Side-chain preferences of a minibinder against a DUF1090 protein

The surface that the binder covers is mostly helical, with several arginines set among alanine, leucine and aromatic side chains, and a glycine-containing loop alongside. It belongs to a DUF1090 domain-containing protein from unclassified Betaproteobacteria.

The target sequence is: MRAASWGLALALACLPASAMTPEGREFLEIARRLEPVHCDKRKLRREIALAEAERRHDAAQAARARFDALGRKPETARLEARLAQLERRISDGKGGVRDPEDLEAISLQQRQAFYRCE

The starting design, a minibinder of 94 residues, is: FKKLKALAKKLKNKKVIEAINKLIELIENGEEYLFEESILDILKEIEEILKFSKEEKAYVRAAVEEFFDENPNPSKEKLEEFVKILIDIIDKKE

Co-folded model of the target and the binder:
Amino acid sequence: MRAASWGLALALACLPASAMTPEGREFLEIARRLEPVHCDKRKLRREIALAEAERRHDAAQAARARFDALGRKPETARLEARLAQLERRISDGKGGVRDPEDLEAISLQQRQAFYRCE
Amino acid sequence: FKKLKALAKKLKNKKVIEAINKLIELIENGEEYLFEESILDILKEIEEILKFSKEEKAYVRAAVEEFFDENPNPSKEKLEEFVKILIDIIDKKE
């Protein structure tokens, strides 16, 4: 039983977005739009891993094909390309995010997206 | 990294705590080599101790593979956030 109907308007704490760089804000917006696709891909990664562990190679291959097809949808491919471009612009060059406000907001969204995908 | 070690101490199984501490030390030392393989090896040990099902193992594997596909050279900050998620998964299993 999950009784947690907390009226926490601050739960997503996306404010103040004005502290982010413009590139960081766009990155976050696109990441949110891609969240359902990334969740579906993660579920397919689970299907692939399970099928391979059970030596069901045809099932694993079919799940891998569906995984690849999600990325080939034109709108998804366009958004992923823009996301990659923005990632390069906000990067610190060491696998992180240069601006601390961008880093905080993006990290929070990534963590929340992980938990929402179940 | 002090927060990660504190979270690890809340786990119940002593060998699981030791394995998580190895993981924390791996990322704390900052060496950029086979992080993904090392993380998977440590998680395999934990999964055997806690008797993860095939579905639970697949869940963890998918999370790790996705993380490193999205972050091929992750910063320590990103690794720390990911390990928090791993500890939460393990805590719920216990």

Helix 4 of the binder runs along target residues R42, R45, R46, A49 and L50, while helix 5 meets target R111 and Y115. Both helices touch target F114. Every statement about binding rests on a prediction, and the structures too are computed rather than measured. Each step mutates the template, meaning the best binder design so far, and is compared with it.

Step 1 combines E65L in helix 4 with I89T in helix 5, where the original residues graze target R45 and F114, respectively. The pair is expected to hurt. T89 rests against F114 and L65 stays marginal, but binder S75 loses its backbone hydrogen bond to target G95. That loss may matter, though it cannot be assigned to either mutation.

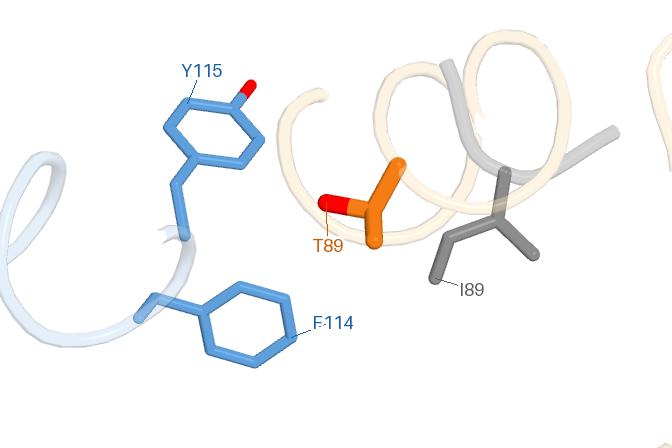
I89T beside target F114 and Y115, with the old side chain gray, the new one orange and target residues blue. Throughout, dashed lines are the polar contacts of just the one model drawn; the discussion ignores those that don't recur across predictions.

Step 2, I85E, replaces a helix 5 isoleucine that lies against target F114. It is predicted to diminish binding sharply, and no reliable complex emerges. A charged carboxylate is probably a poor substitute for hydrocarbon next to an aromatic ring.

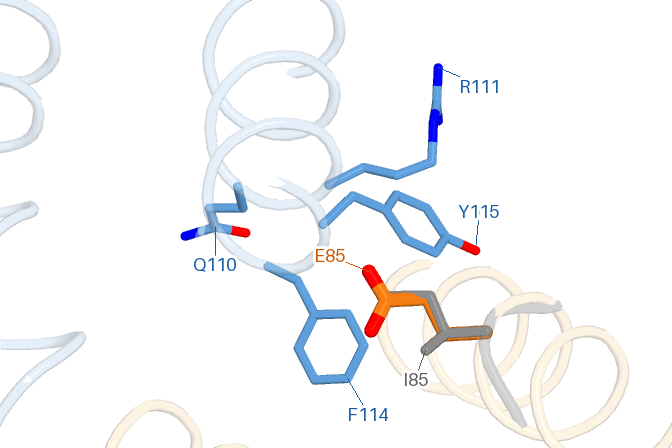
I85E laid onto the template's pose, with target Q110, R111, F114 and Y115.

Step 3 introduces R61P and E65Q into helix 4, where R61 contacts target A49 and E65 brushes target R45. The variant is expected to be a far weaker binder, and its placement is uncertain. Proline may disrupt the helix, although its effect is not isolated here.

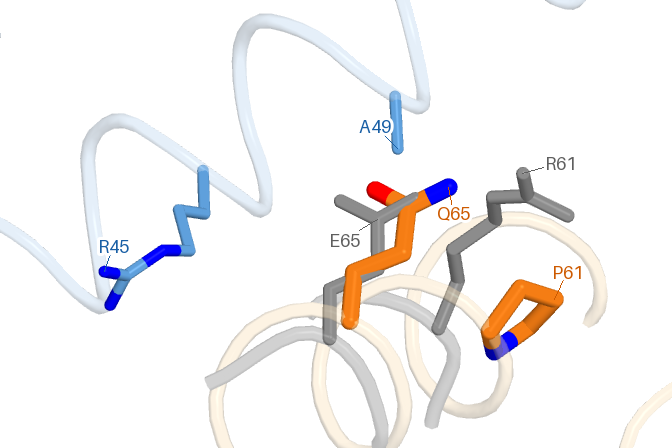
R61P and E65Q with target R45 and A49.

In step 4, K84E reverses the charge of a helix 5 residue that has no steady target contact. This is predicted to boost binding, and the variant becomes the template. E84 forms a salt bridge with target R111, while binder E81 trades its own bridge to R111 for a hydrogen bond to target S107, and binder K54 loosens from target E54. Placing an acid instead of a base near the arginine plausibly explains the gain.

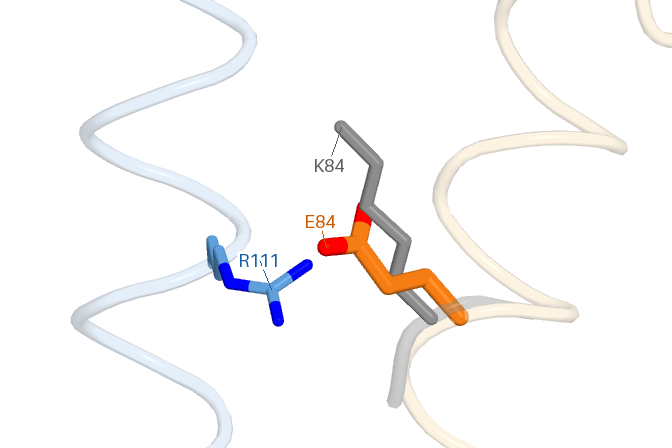
K84E with target R111.

Step 5 pairs A58Y with K78S. A58, in helix 4, nestles against target R46, A49 and L50, and K78, in helix 5, hydrogen-bonds to target Q110. Together the mutations are predicted to be very harmful, leaving no dependable pose. Tyrosine may be too large for the alanine's space, but removing the lysine could also contribute.

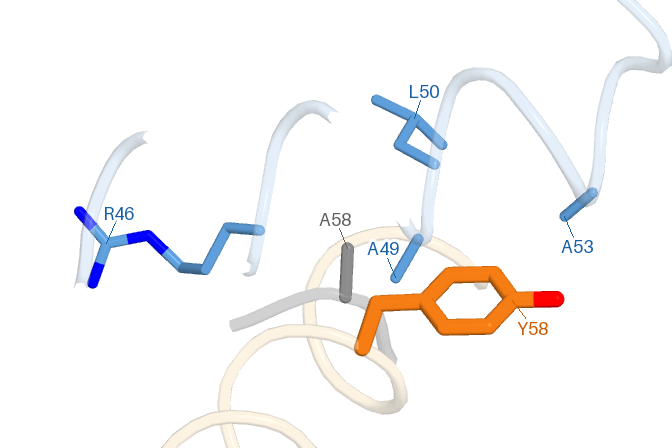
A58Y with target R46, A49, L50 and A53.

Step 6 makes K54F in helix 4, where the lysine only skims target L50, A53 and E54. The mutation is expected to hurt greatly, and the binder can no longer be placed with confidence. A positive charge near E54 may be useful, but such light contacts do not explain so large an effect.

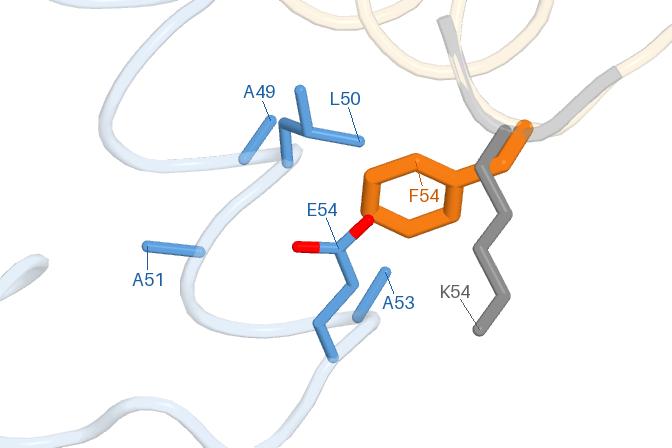
K54F laid onto the template's pose, near target L50, A53 and E54.

Step 7, E84M, exchanges the glutamate paired with target R111 for an uncharged side chain. The result is expected to be a weaker binder. Methionine finds no steady partner, and the lost salt bridge seems to outweigh the renewed contact of binder K54 with target E54.

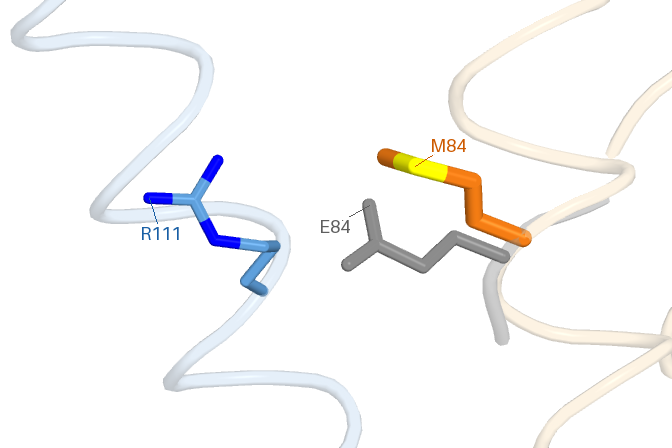
E84M with target R111.

In step 8, E77I alters a helix 5 residue in faint contact with target L103. It is predicted to be harmful. Isoleucine makes no lasting contact with that leucine or the rest of the target, and the contacts offer no clear reason for the decline.

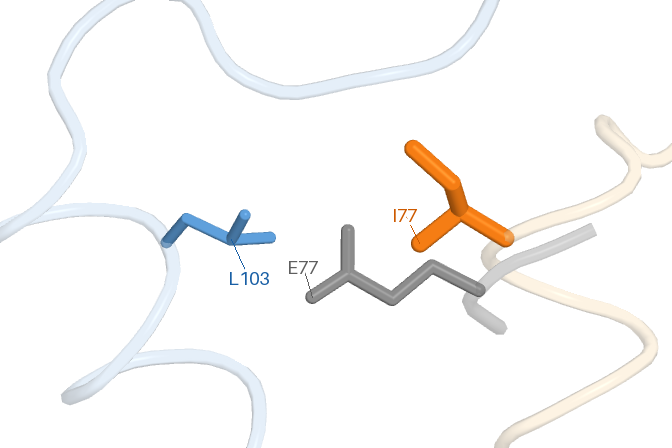
E77I with target L103.

Step 9, E84D, shortens the acid that bridges to target R111 by one methylene group. This is predicted to diminish binding. Aspartate holds no steady contact, and packing is lost between binder A58 and target R46 and between binder S75 and target G95. The bridge apparently needs reach as well as charge.

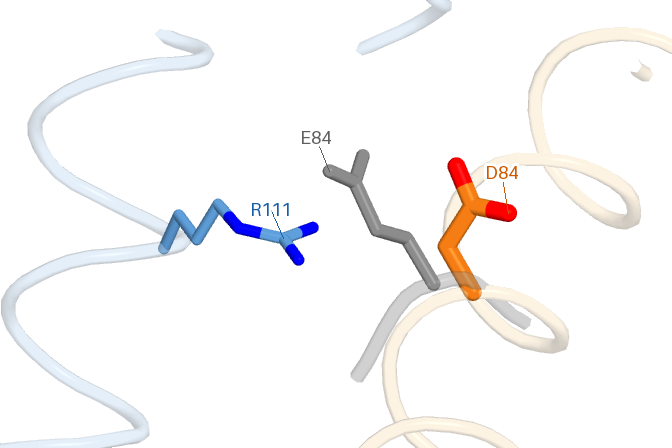
E84D with target R111.

Step 10 combines A58R and I85E. In the template, A58 sits against target R46, A49 and L50, and I85 against target F114 and Y115. The variant is expected to be a much weaker binder, with no trustworthy pose. I85E had a similar effect alone, so the arginine's share is unknown, although its bulk and charge seem ill suited to a site beside R46.

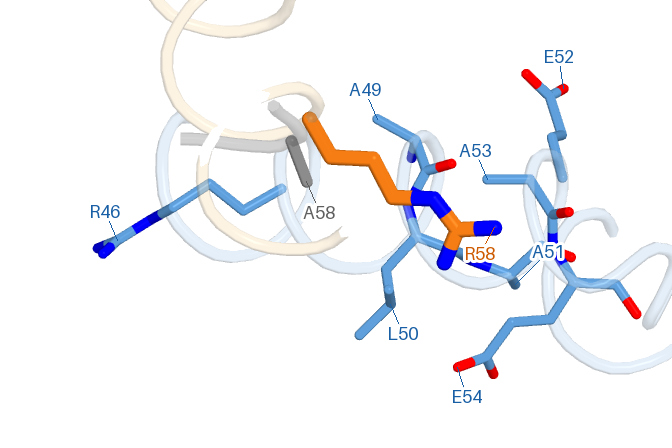
A58R laid onto the template's pose, near target R46, A49 and L50.

Step 11, Y59F, removes the hydroxyl from a helix 4 tyrosine lying against target R46 and F114. It is expected to hurt. Phenylalanine keeps both contacts, but binder A58 loses touch with R46. The hydroxyl may help seat the helix on this polar surface, though the template shows no hydrogen bond from it to the target.

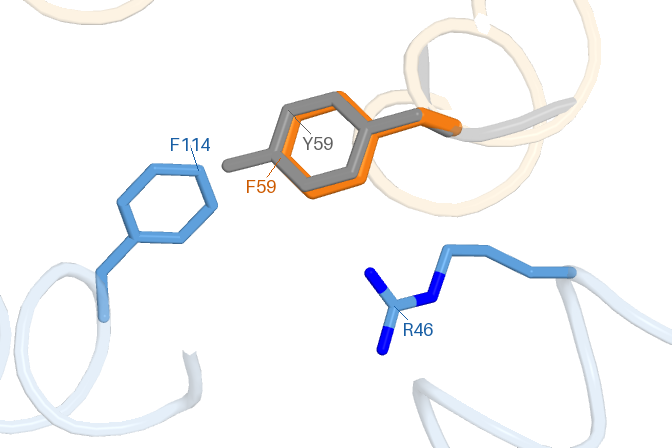
Y59F with target R46 and F114.

Step 12 makes E70L at the end of helix 4, where the glutamate lightly touches target H38 and E87. The mutation is predicted to be helpful and joins K84E in the template. Leucine still only grazes H38, so the benefit may come from removing a negative charge near target E87.

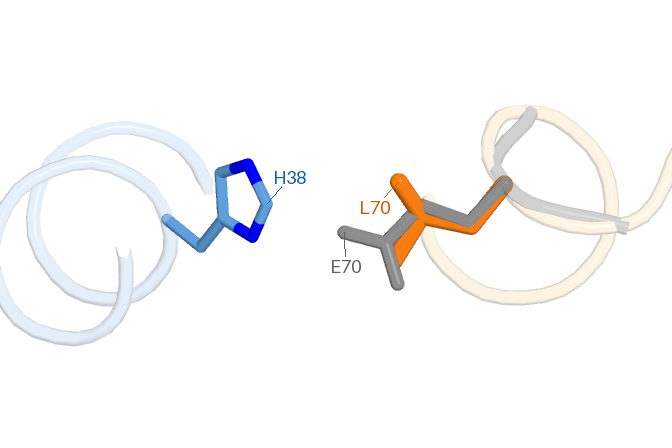
E70L with target H38.

In step 13, E65Y replaces the helix 4 glutamate at the fringe of target R45. The change is predicted to diminish binding. Tyrosine engages R45 no more closely, so a loose electrostatic attraction is perhaps given up with no packing in return.

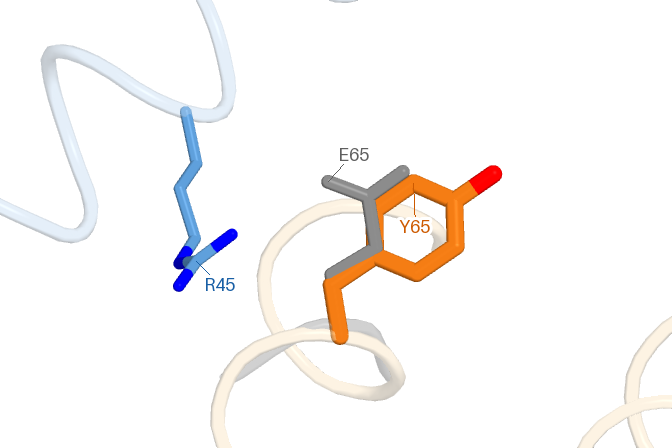
E65Y with target R45.

Step 14, A58S, adds a hydroxyl to the alanine that meets target R46, A49 and L50. This variant is expected to be a weaker binder. Serine keeps R46 and L50 and hydrogen-bonds to the L50 backbone, but loses A49. The new bond probably fails to repay the cost of putting a polar group in a snug site.

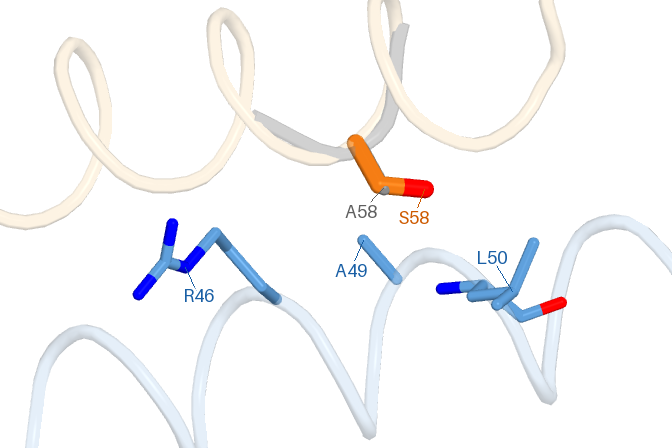
A58S with target R46, A49 and L50.

Step 15 joins R61G with E84K, changing the residues that contact target A49 and R111, respectively. The combination is predicted to be severely harmful. Neither new residue holds a target contact. Binder K78 leaves target Q110 for a salt bridge with target E87, and binder E81 loses its bond to target S107. A more flexible helix and repulsion from R111 could both contribute.

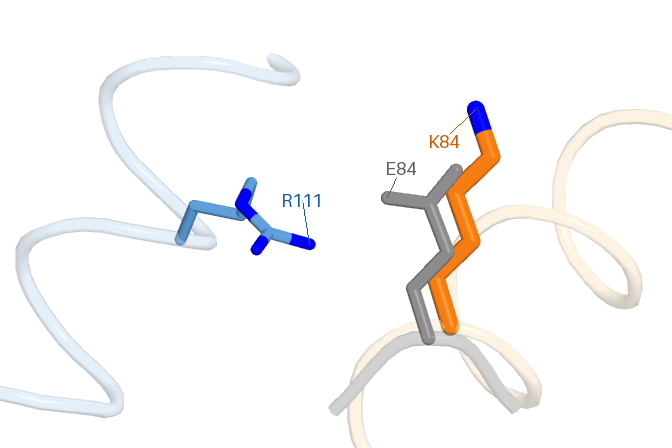
E84K with target R111.

Step 16 combines A63V, at a helix 4 alanine touching target F114, with E84M, at the glutamate bridging to target R111. The pair is predicted to be harmless, but brings no clear gain and is not kept. Valine retains the F114 contact, while the salt bridge and the bond from binder E81 to target S107 disappear. Since E84M was unfavorable in an earlier template, valine may be compensating, but it is not tested alone.

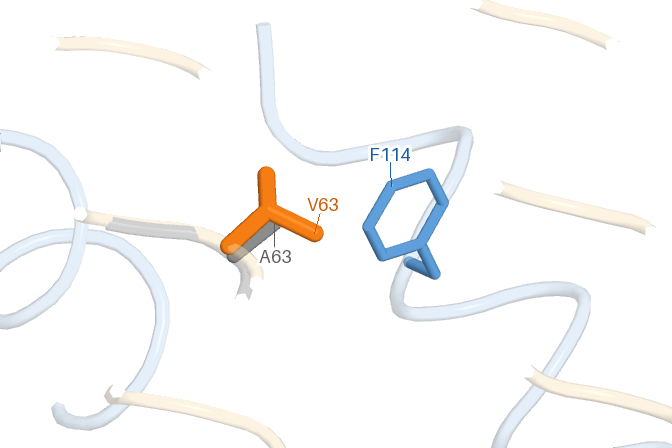
A63V with target F114.

Step 17 introduces E66W and E81Y. E66, in helix 4, lies against target R42 and R45 and forms a salt bridge with R42, while E81, in helix 5, hydrogen-bonds to target S107. The pair is expected to help and is carried forward. W66 contacts target R42, Q110 and F114, and Y81 rests on target S107 and R111 and hydrogen-bonds to Q110. Binder Y59 gains a hydrogen bond to target R42, and binder K54 and E65 settle against target A53 and R45, respectively. Broader aromatic packing appears to outweigh the lost salt bridges of binder E66 and E84 and the lost bond from binder K78 to Q110, though neither mutation can be credited separately.

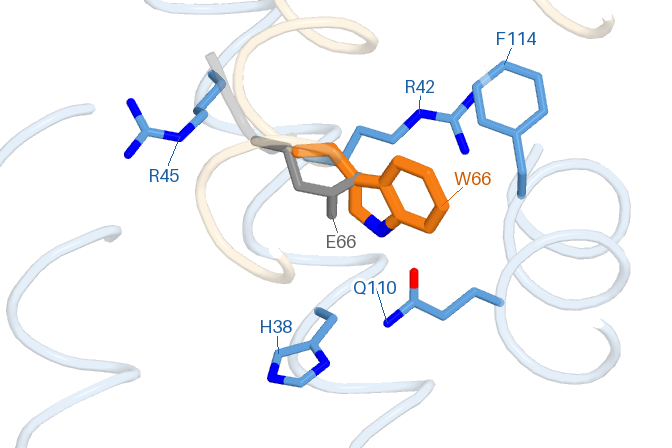
E66W with target H38, R42, R45, Q110 and F114.

The best design overall carries E66W, E70L, E81Y and K84E, and is expected to be a far stronger binder than the start, with a confidently predicted interface.

Its sequence is: FKKLKALAKKLKNKKVIEAINKLIELIENGEEYLFEESILDILKEIEEILKFSKEEKAYVRAAVEWFFDLNPNPSKEKLEYFVEILIDIIDKKE

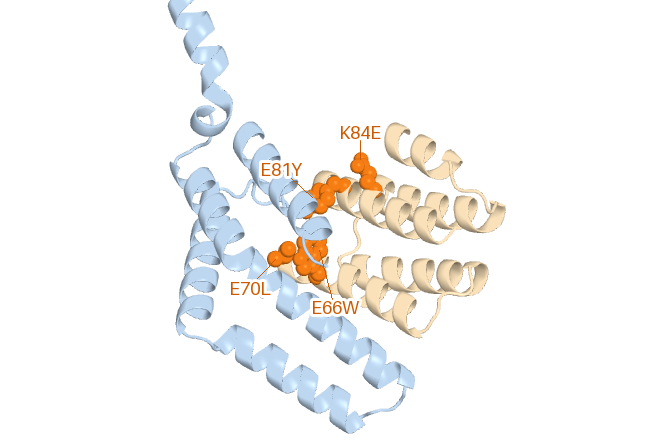
The whole final complex, with the target pale blue, the binder pale orange and side chains that differ from the start as orange spheres.

The predictions favor a binder whose two helices cover target F114 and its neighbors with nonpolar and aromatic side chains. On helix 4, they prefer a small alanine at 58 against target R46, A49 and L50, tyrosine over phenylalanine at 59, and leucine over glutamate at 70. On helix 5, they prefer a hydrophobic isoleucine at 85 against target F114 and Y115. Tryptophan at binder position 66 and tyrosine at 81 are favored as a pair. Polar contacts surround this core: binder E65 and D69 form salt bridges with target R45, and binder N71, S75 and D88 hydrogen-bond to target Q110, G95 and Y115, respectively. Glutamate is the preferred residue of those tried at 84, although its bridge to target R111 is absent from the final model.

The predictions disfavor an acid at binder position 85, serine at 58, and the exchange of peripheral charges for bulky uncharged side chains at 54, 65 and 77. Large residues at 58 and proline or glycine at 61 also seem best avoided, although that evidence comes only from paired mutations.